Biochemist: A leucine flanked by a cysteine and a histidine stands out at this site on our target, a RING-type domain-containing protein from Eumetazoa.

The target sequence is: MHIDMLMERRIKLEALNNHIICTICQGYLIDATTVTECLHTFCKSCLVKHLEENNTCPTCQQVIHQSHPLNYISFDRTMQDIVYKLVPELQDSEFLEQTTVVGYFPTP

The starting nanobody is: QVQLVESGGGLVQPGGRLRLSCAASGFTFSDYNMQWYRQSPGTERELVAAIRDFLGLTDYGDSVKGRFTISRDNAKTTVYLEMNSLKPEDTATYYCSATDNKARYWGRGTQVTVSS

Folding the sequences together gives this model.
Amino acid sequence: MHIDMLMERRIKLEALNNHIICTICQGYLIDATTVTECLHTFCKSCLVKHLEENNTCPTCQQVIHQSHPLNYISFDRTMQDIVYKLVPELQDSEFLEQTTVVGYFPTP
Amino acid sequence: QVQLVESGGGLVQPGGRLRLSCAASGFTFSDYNMQWYRQSPGTERELVAAIRDFLGLTDYGDSVKGRFTISRDNAKTTVYLEMNSLKPEDTATYYCSATDNKARYWGRGTQVTVSS
């Protein structure tokens, strides 16, 4: 049984959660997208949905742009690569469904 | 209270070098993303370089990539901008900025002038 390895993995991830968790959906970053001005990162779908009715960063509340906020966000390949190295299961659609529904990792 | 104090600006010839410093106080420096912005008269303020608290990840504006280097020293609570191969287009007031989850702080700026 590999329960001890999973527990050790969870302890390591707790130290990094503040940096690899989307604050909108509370899941790991999927298509990590960073606001250029403040450097806060979210899932692409979460941030785009938020910007449909808002022009502010969901974390710090600063205005991204008065009229064209989508031009001031960009895919963050470096951050996404880090997340995939730390949580390689994110590339598995079965794991993503389970994580989203049950809150797989504890809060820090 | 938060303070960001830029220094190291001045007049330099094209092709020259400068090192800007931004001394920070009044907040937990290691928890903040740090940035350099610049602004010339009649233009919008633009991001020059950024360095995150997370892993020290850096990013640069396209016009300075390969010429400028941002770094931070958490023990001295200072962020730096090494500027090489300076061009007249780099003439601007340079501002230090710090951000966390709640706020953004700005310095007062330091003038960089690149002229013959």
């Amino acid at each position: 049984m590999h329960i001890d390895m999973l527990m050790e993995r969870r302890i390591k991830l707790e130290a990094l959660n503040n940096h690899i968790i989307c604050t909108i959906c509370q899941g790991y970053l999927i298509d990590a997208t960073t606001v250029t001005e403040c450097l806060h990162t979210f899932c692409k779908s979460c941030l785009v949905k938020h910007l449909e009715e808002n022009n502010t960063c969901p974390t710090c509340q600063q205005v991204i742009h008065q009229s064209h906020p989508l031009n001031y966000i960009s895919f963050d390949r470096t951050m996404q690569d880090i997340v995939y190295k730390l949580v390689p299961e994110l590339q598995d659609s079965e794991f993503l469904e389970q994580t989203t529904v049950v809150g797989y990792f504890p809060t820090p | 209270q938060v303070q960001l104090v830029e220094s190291g600006g001045g007049l330099v010839q094209p092709g020259g070098r400068l090192r800007l410093s931004c001394a920070a106080s009044g907040f937990t420096f290691s928890d903040y993303n740090m940035q350099w912005y610049r602004q010339s008269p009649g233009t919008e303020r633009e991001l020059v370089a950024a360095i995150r608290d997370f892993l020290g990840l850096t990013d640069y504006g396209d016009s300075v990539k390969g010429r400028f280097t941002i770094s931070r020293d958490n023990a001295k609570t200072t962020v730096y901008l090494e500027m090489n191969s300076l061009k007249p287009e780099d003439t601007a007031t340079y501002y230090c900025s710090a951000t966390d989850n709640k706020a953004r702080y700005w310095g007062r700026g330091t003038q960089v002038t690149v002229s013959s």

How do they meet?

Structural biologist: Numbering sequentially along each chain, that is target Leu39, contacted by nanobody Asn33 and Ala50. CDR2 reaches the target's helices, while CDR3 lies by its His40, Thr59 and Gln62. All structures and outcomes here come from prediction, not measurement.

Biochemist: What do the nanobody mutations Arg52→Gly, Phe54→Leu and Asn101→Tyr do?

Structural biologist: That variant is predicted to bind far more weakly, with no reliable pose. Originally, Arg52 forms a salt bridge with target Asp76, Phe54 rests against target His19, Met79 and Ile82, and Asn101 hydrogen-bonds to target His40. Glycine cannot pair charges, but all three changes could matter.

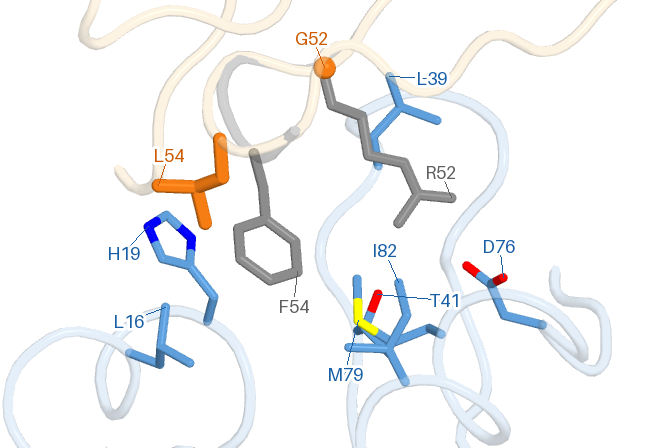
Phe54→Leu and Arg52→Gly overlaid on the earlier pose near target His19, Asp76 and Met79, with old side chains gray, new ones orange and target residues blue. The close-ups each come from a single predicted structure, whose polar contacts are dashed; some don't hold up in repeat predictions, and the text doesn't count them.

Biochemist: And Arg52→Phe, Leu57→His and Asn101→His?

Structural biologist: Computed binding drops sharply, and the placement is uncertain. Position 52 again loses its charge, and a more polar ring replaces the leucine lying against target Thr78 and Ile82.

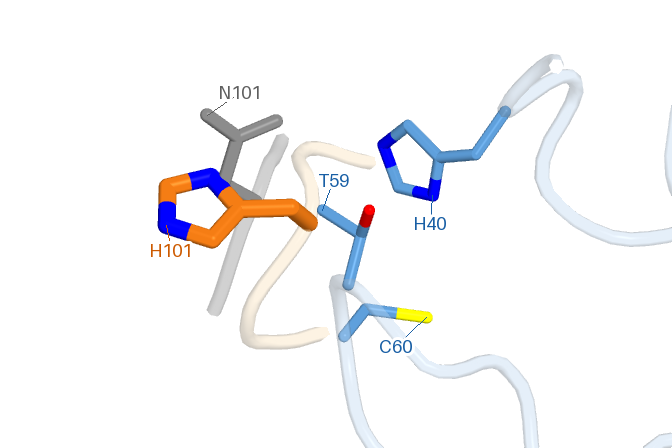
Asn101→His overlaid on the earlier pose beside target His40, Thr59 and Cys60.

Biochemist: What about Ala50→Thr with Asn101→Tyr?

Structural biologist: It scores far below the starting baseline, without a dependable pose. Threonine may crowd target Leu39, or tyrosine may be too large where asparagine fits against target His40 and Thr59.

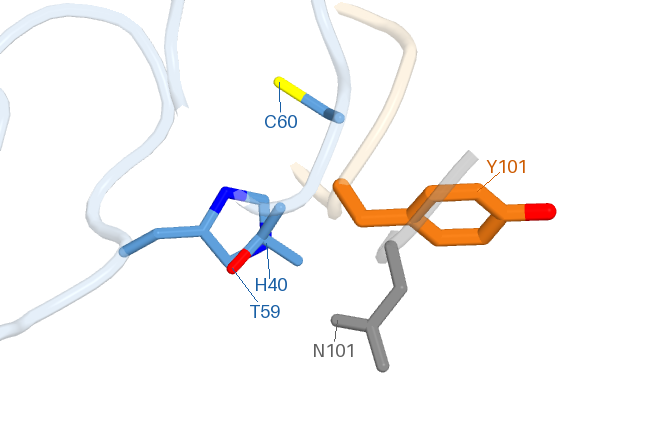
Asn101→Tyr beside target His40, Thr59 and Cys60.

Biochemist: How do Asn33→Trp, Gln35→Tyr and Thr99→Arg fare?

Structural biologist: They make a much poorer predicted binder that cannot be placed reliably. In the baseline, Asn33 hydrogen-bonds to the backbone of target Cys38, which Gln35 and Thr99 only graze. Three larger side chains may overfill that space.

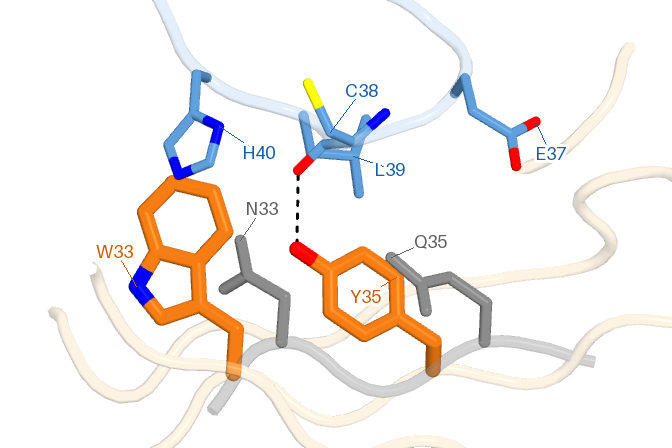
Asn33→Trp and Gln35→Tyr near target Glu37, Cys38, Leu39 and His40.

Biochemist: And Ala50→Gly, Leu57→Ile and Thr99→Val?

Structural biologist: Computed binding goes up greatly, making this the baseline. Valine swaps threonine's hydroxyl for a methyl and now sits against target Cys38. Gly50 largely gives up target Leu39, and Ile57 keeps target Thr78 but loses Ile82. Nanobody Gln35 gains hydrogen bonds to the backbone of target Thr36 and Glu37. Perhaps that loop seats more snugly, though no mutation can be credited alone.

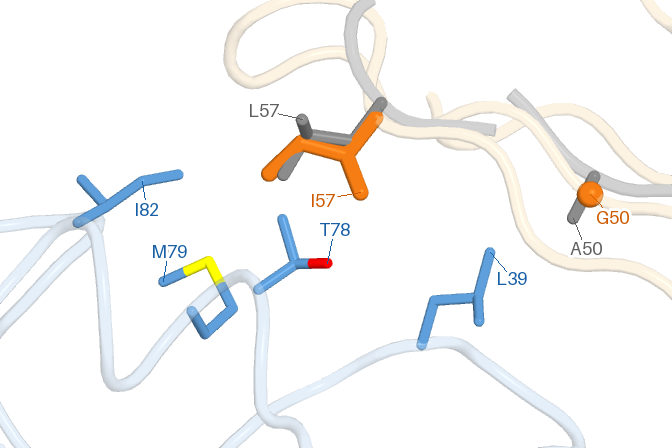
Leu57→Ile and Ala50→Gly with target Leu39, Thr78, Met79 and Ile82.

Biochemist: What happens with Val99→Leu and Arg104→Lys?

Structural biologist: The variant scores far below the new baseline. Leu99 reaches target His40 as well as Cys38, and Lys104 keeps arginine's backbone hydrogen bond to target Glu37 while adding a salt bridge there. However, nanobody Asn33 loses target Leu39, and Gln35 loses its bond to target Thr36. The local gains may disturb the neighbouring fit.

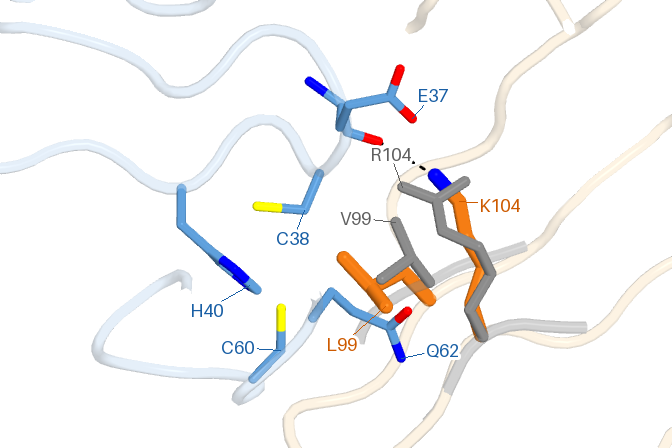
Val99→Leu and Arg104→Lys near target Glu37, Cys38 and His40.

Biochemist: And Tyr32→Phe with Asp53→Ser?

Structural biologist: This variant is predicted to bind more tightly and becomes the baseline. The contacts don't explain why. Position 32 has no lasting target contact either way, Ser53 loses aspartate's faint touch on target His19, and nanobody Phe54 comes away from target Ile20 and Ile82.

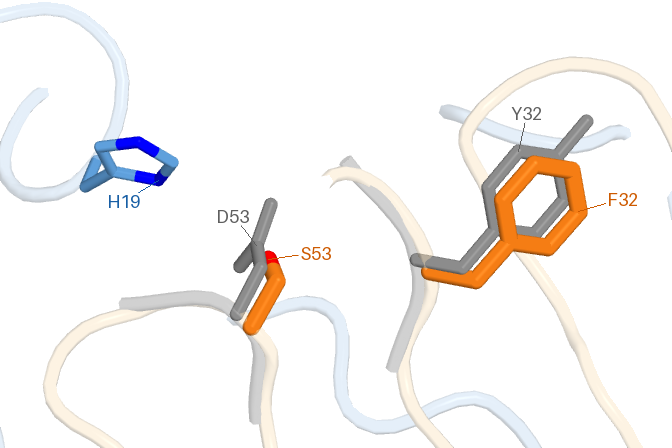
Asp53→Ser and Tyr32→Phe, with target His19.

Biochemist: What of Asn33→Ser and Leu55→Ser?

Structural biologist: Predicted binding is much weaker, with no trustworthy pose. Leu55 only brushes target Ile82, so I suspect position 33, where serine may be too short to bond to the backbone of target Cys38.

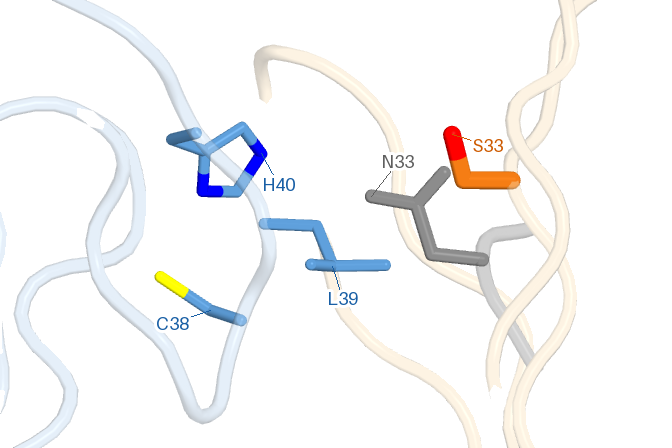
Asn33→Ser beside target Cys38, Leu39 and His40.

Biochemist: How about Asn33→Phe, Gly50→Ile and Asp100→Ala?

Structural biologist: That scores far lower and finds no convincing placement. Phenylalanine's ring cannot make Asn33's hydrogen bond, and isoleucine adds bulk near target Leu39. Asp100 only skims target His40 and Cys60 in this baseline.

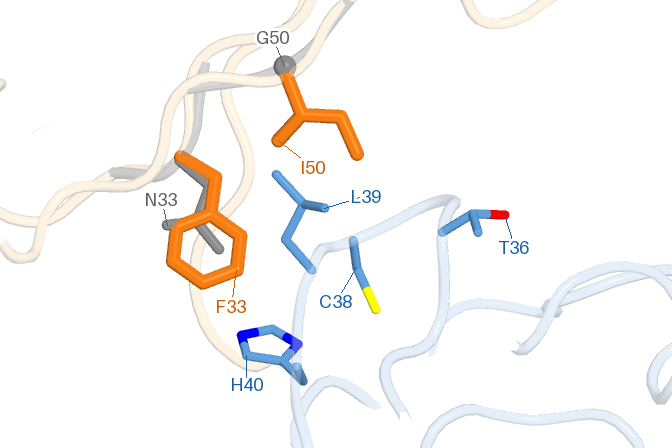
Asn33→Phe and Gly50→Ile overlaid on the earlier pose near target Thr36, Cys38 and Leu39.

Biochemist: And Asn33→Phe alongside Asp100→Glu and Arg104→Lys?

Structural biologist: Computed binding falls steeply, leaving the pose unresolved. The latter two mutations preserve charge, which points toward Asn33's missing amide, although Lys104 has also appeared in a poorer variant.

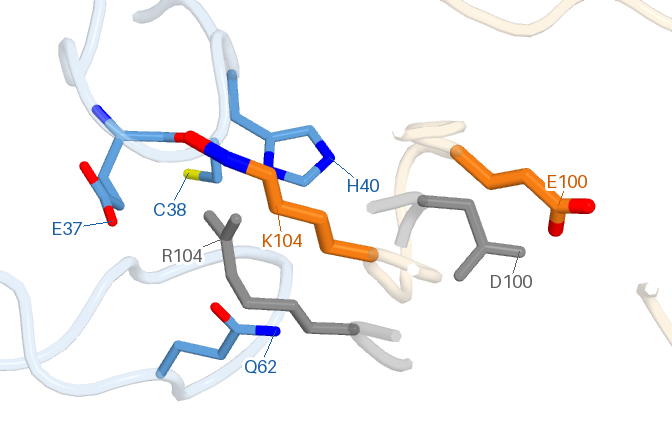
Arg104→Lys and Asp100→Glu near target Glu37, His40 and Gln62.

Biochemist: What do Ile51→Val, Asp100→Ser and Asn101→Gln give?

Structural biologist: A far poorer predicted binder. Positions 51 and 100 remain marginal contacts. Gln101 still lies against target Thr59 but lacks asparagine's hydrogen bond to target His40. One extra methylene plausibly puts the amide out of position.

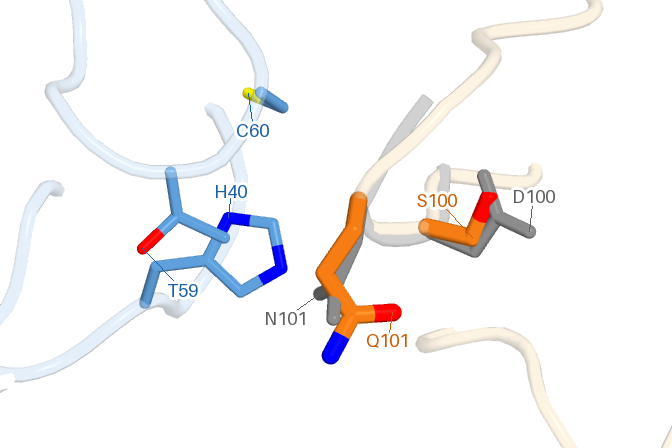
Asn101→Gln and Asp100→Ser beside target His40, Thr59 and Cys60.

Biochemist: And Asn33→Ser, Ile57→Leu and Val99→Leu?

Structural biologist: Together they score far below the baseline. Ser33 makes no stable target contact, Leu57 trades target Thr78 for Ile82, and Leu99 extends to target His40. Nanobody Phe54 and Leu55 also gain packing on Ile82. But nanobody Gln35 and Leu47 lose target Thr36, and Tyr37 loses a hydrogen bond to target Glu37. Extra helix contact apparently cannot replace the grip on that loop.

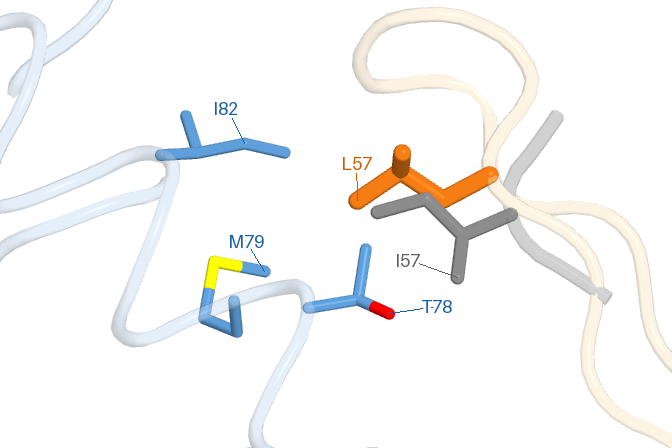
Ile57→Leu with target Thr78, Met79 and Ile82.

Biochemist: What about Asn33→Ile, Leu55→Lys and Val99→Leu?

Structural biologist: It is predicted to bind much more weakly, with no credible pose. Isoleucine cannot reproduce Asn33's bond to target Cys38, and Leu99 may crowd the same area. Lysine's share is unclear.

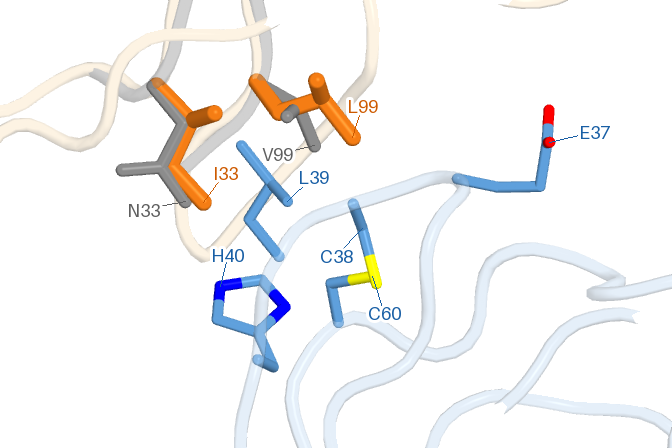
Asn33→Ile and Val99→Leu overlaid on the earlier pose near target Cys38, Leu39 and His40.

Biochemist: And Arg52→Lys, Leu55→Lys and Asp59→Leu?

Structural biologist: Computed binding goes up, and all three carry into the baseline. Lys52 keeps arginine's salt bridge to target Asp76 and its contact with Leu39, adding hydrogen bonds to target Thr34 and Thr41. Where nanobody Asp59 hardly reaches Leu39, leucine settles against both it and target Thr36, a nonpolar fit that probably suits that surface. Position 55 still only grazes target Ile82.

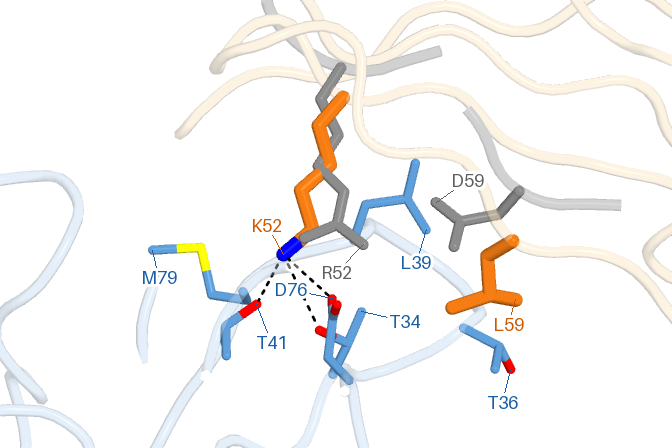
Arg52→Lys and Asp59→Leu with target Thr34, Thr36, Leu39, Thr41 and Asp76.

Biochemist: How do Met34→Trp, Ile51→Tyr and Arg104→Lys compare?

Structural biologist: They score below that baseline. The aromatics have as little contact with target Leu39 as the residues they replace. Lys104 adds a salt bridge to target Glu37 and contact with Gln62, but nanobody Leu59 loses target Thr36 and Leu39. The bulkier residues may shift it indirectly.

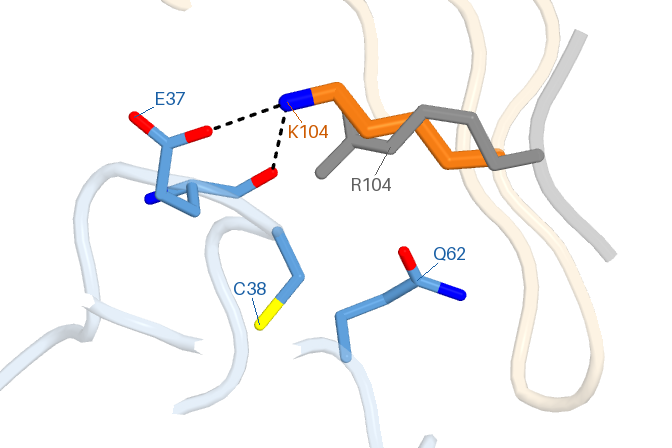
Arg104→Lys beside target Glu37, Cys38 and Gln62.

Biochemist: And Asn33→Phe, Lys52→Thr and Phe54→Ser?

Structural biologist: Predicted binding is far weaker, and no pose is secure. The variant removes the amide that bonds to target Cys38, the charge that pairs with target Asp76, and the ring against target Leu16, His19 and Met79. Any could be responsible.

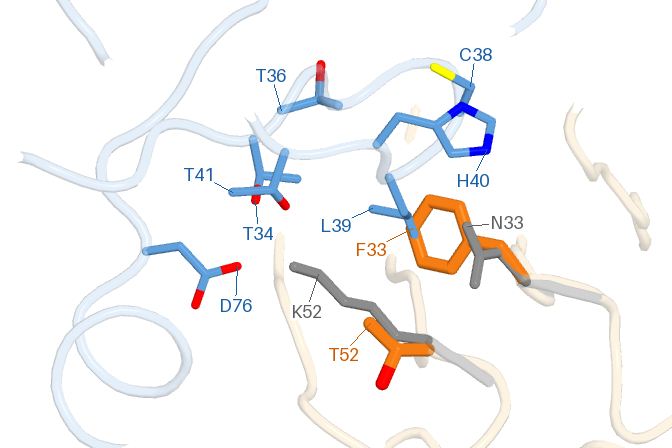
Lys52→Thr and Asn33→Phe overlaid on the earlier pose near target Cys38, Leu39 and Asp76.

Biochemist: What about Gly50→Ala with Lys52→Arg?

Structural biologist: Computed binding goes down sharply. Ala50 regains target Leu39. Arg52 keeps lysine's bonds to target Thr34, Thr41 and Asp76, but leans on Met79 instead of Leu39, and nanobody Glu44 gains a hydrogen bond to target Tyr72. Meanwhile, Asn33 loses its bond to target Cys38, and Leu59 loses target Thr36 and Leu39. The larger pair may push the nanobody off that stretch.

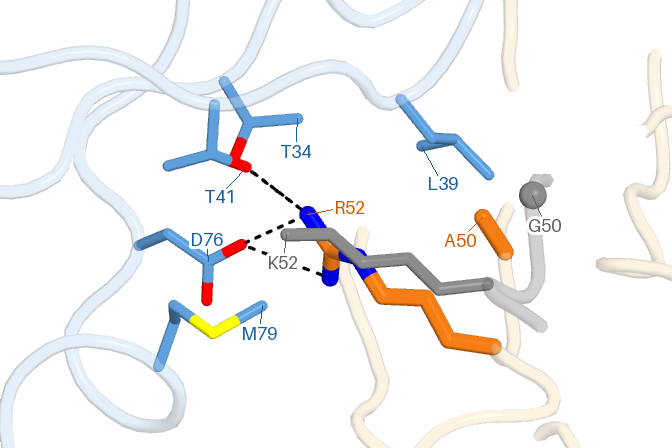
Lys52→Arg and Gly50→Ala with target Thr34, Leu39, Thr41, Asp76 and Met79.

Biochemist: Which design comes out best overall?

Structural biologist: The one carrying Tyr32→Phe, Ala50→Gly, Arg52→Lys, Asp53→Ser, Leu55→Lys, Leu57→Ile, Asp59→Leu and Thr99→Val. It scores far above the start, with a confidently predicted interface.

Its sequence is: QVQLVESGGGLVQPGGRLRLSCAASGFTFSDFNMQWYRQSPGTERELVAGIKSFKGITLYGDSVKGRFTISRDNAKTTVYLEMNSLKPEDTATYYCSAVDNKARYWGRGTQVTVSS

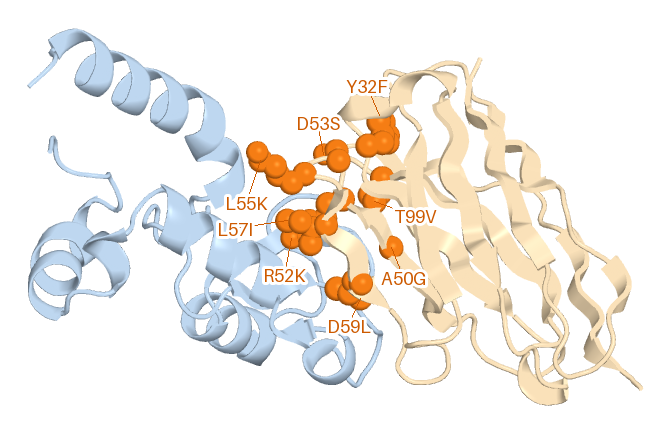
The final complex, with the target pale blue, the nanobody pale orange and side chains that differ from the start as orange spheres.

Biochemist: So what does this target want from a binder?

Structural biologist: The predictions favor polar side chains that bond to the target's backbone from Thr36 to Cys38: nanobody Asn33, Gln35, Tyr37 and Arg104. Nanobody Asn101 supplies a short amide for target His40, and Lys52 a positive charge for target Asp76.

Around these, they favor closely fitted nonpolar residues: Val99 on target Cys38, Leu47 on target Thr36, and Leu59 on target Thr36 and Leu39, with glycine leaving room at nanobody position 50. Against the target's helices, Phe54 covers Leu16, His19 and Met79, while Ile57 meets Thr78, Met79 and Ile82.

They disfavor replacing Asn33 or Asn101, removing the charge at 52, enlarging 50 or 99, and lysine at 104, though each of those changes comes with others, so the individual effects are inferred. Above all, they warn against gaining a contact at the expense of the fit along target Thr36 to Leu39.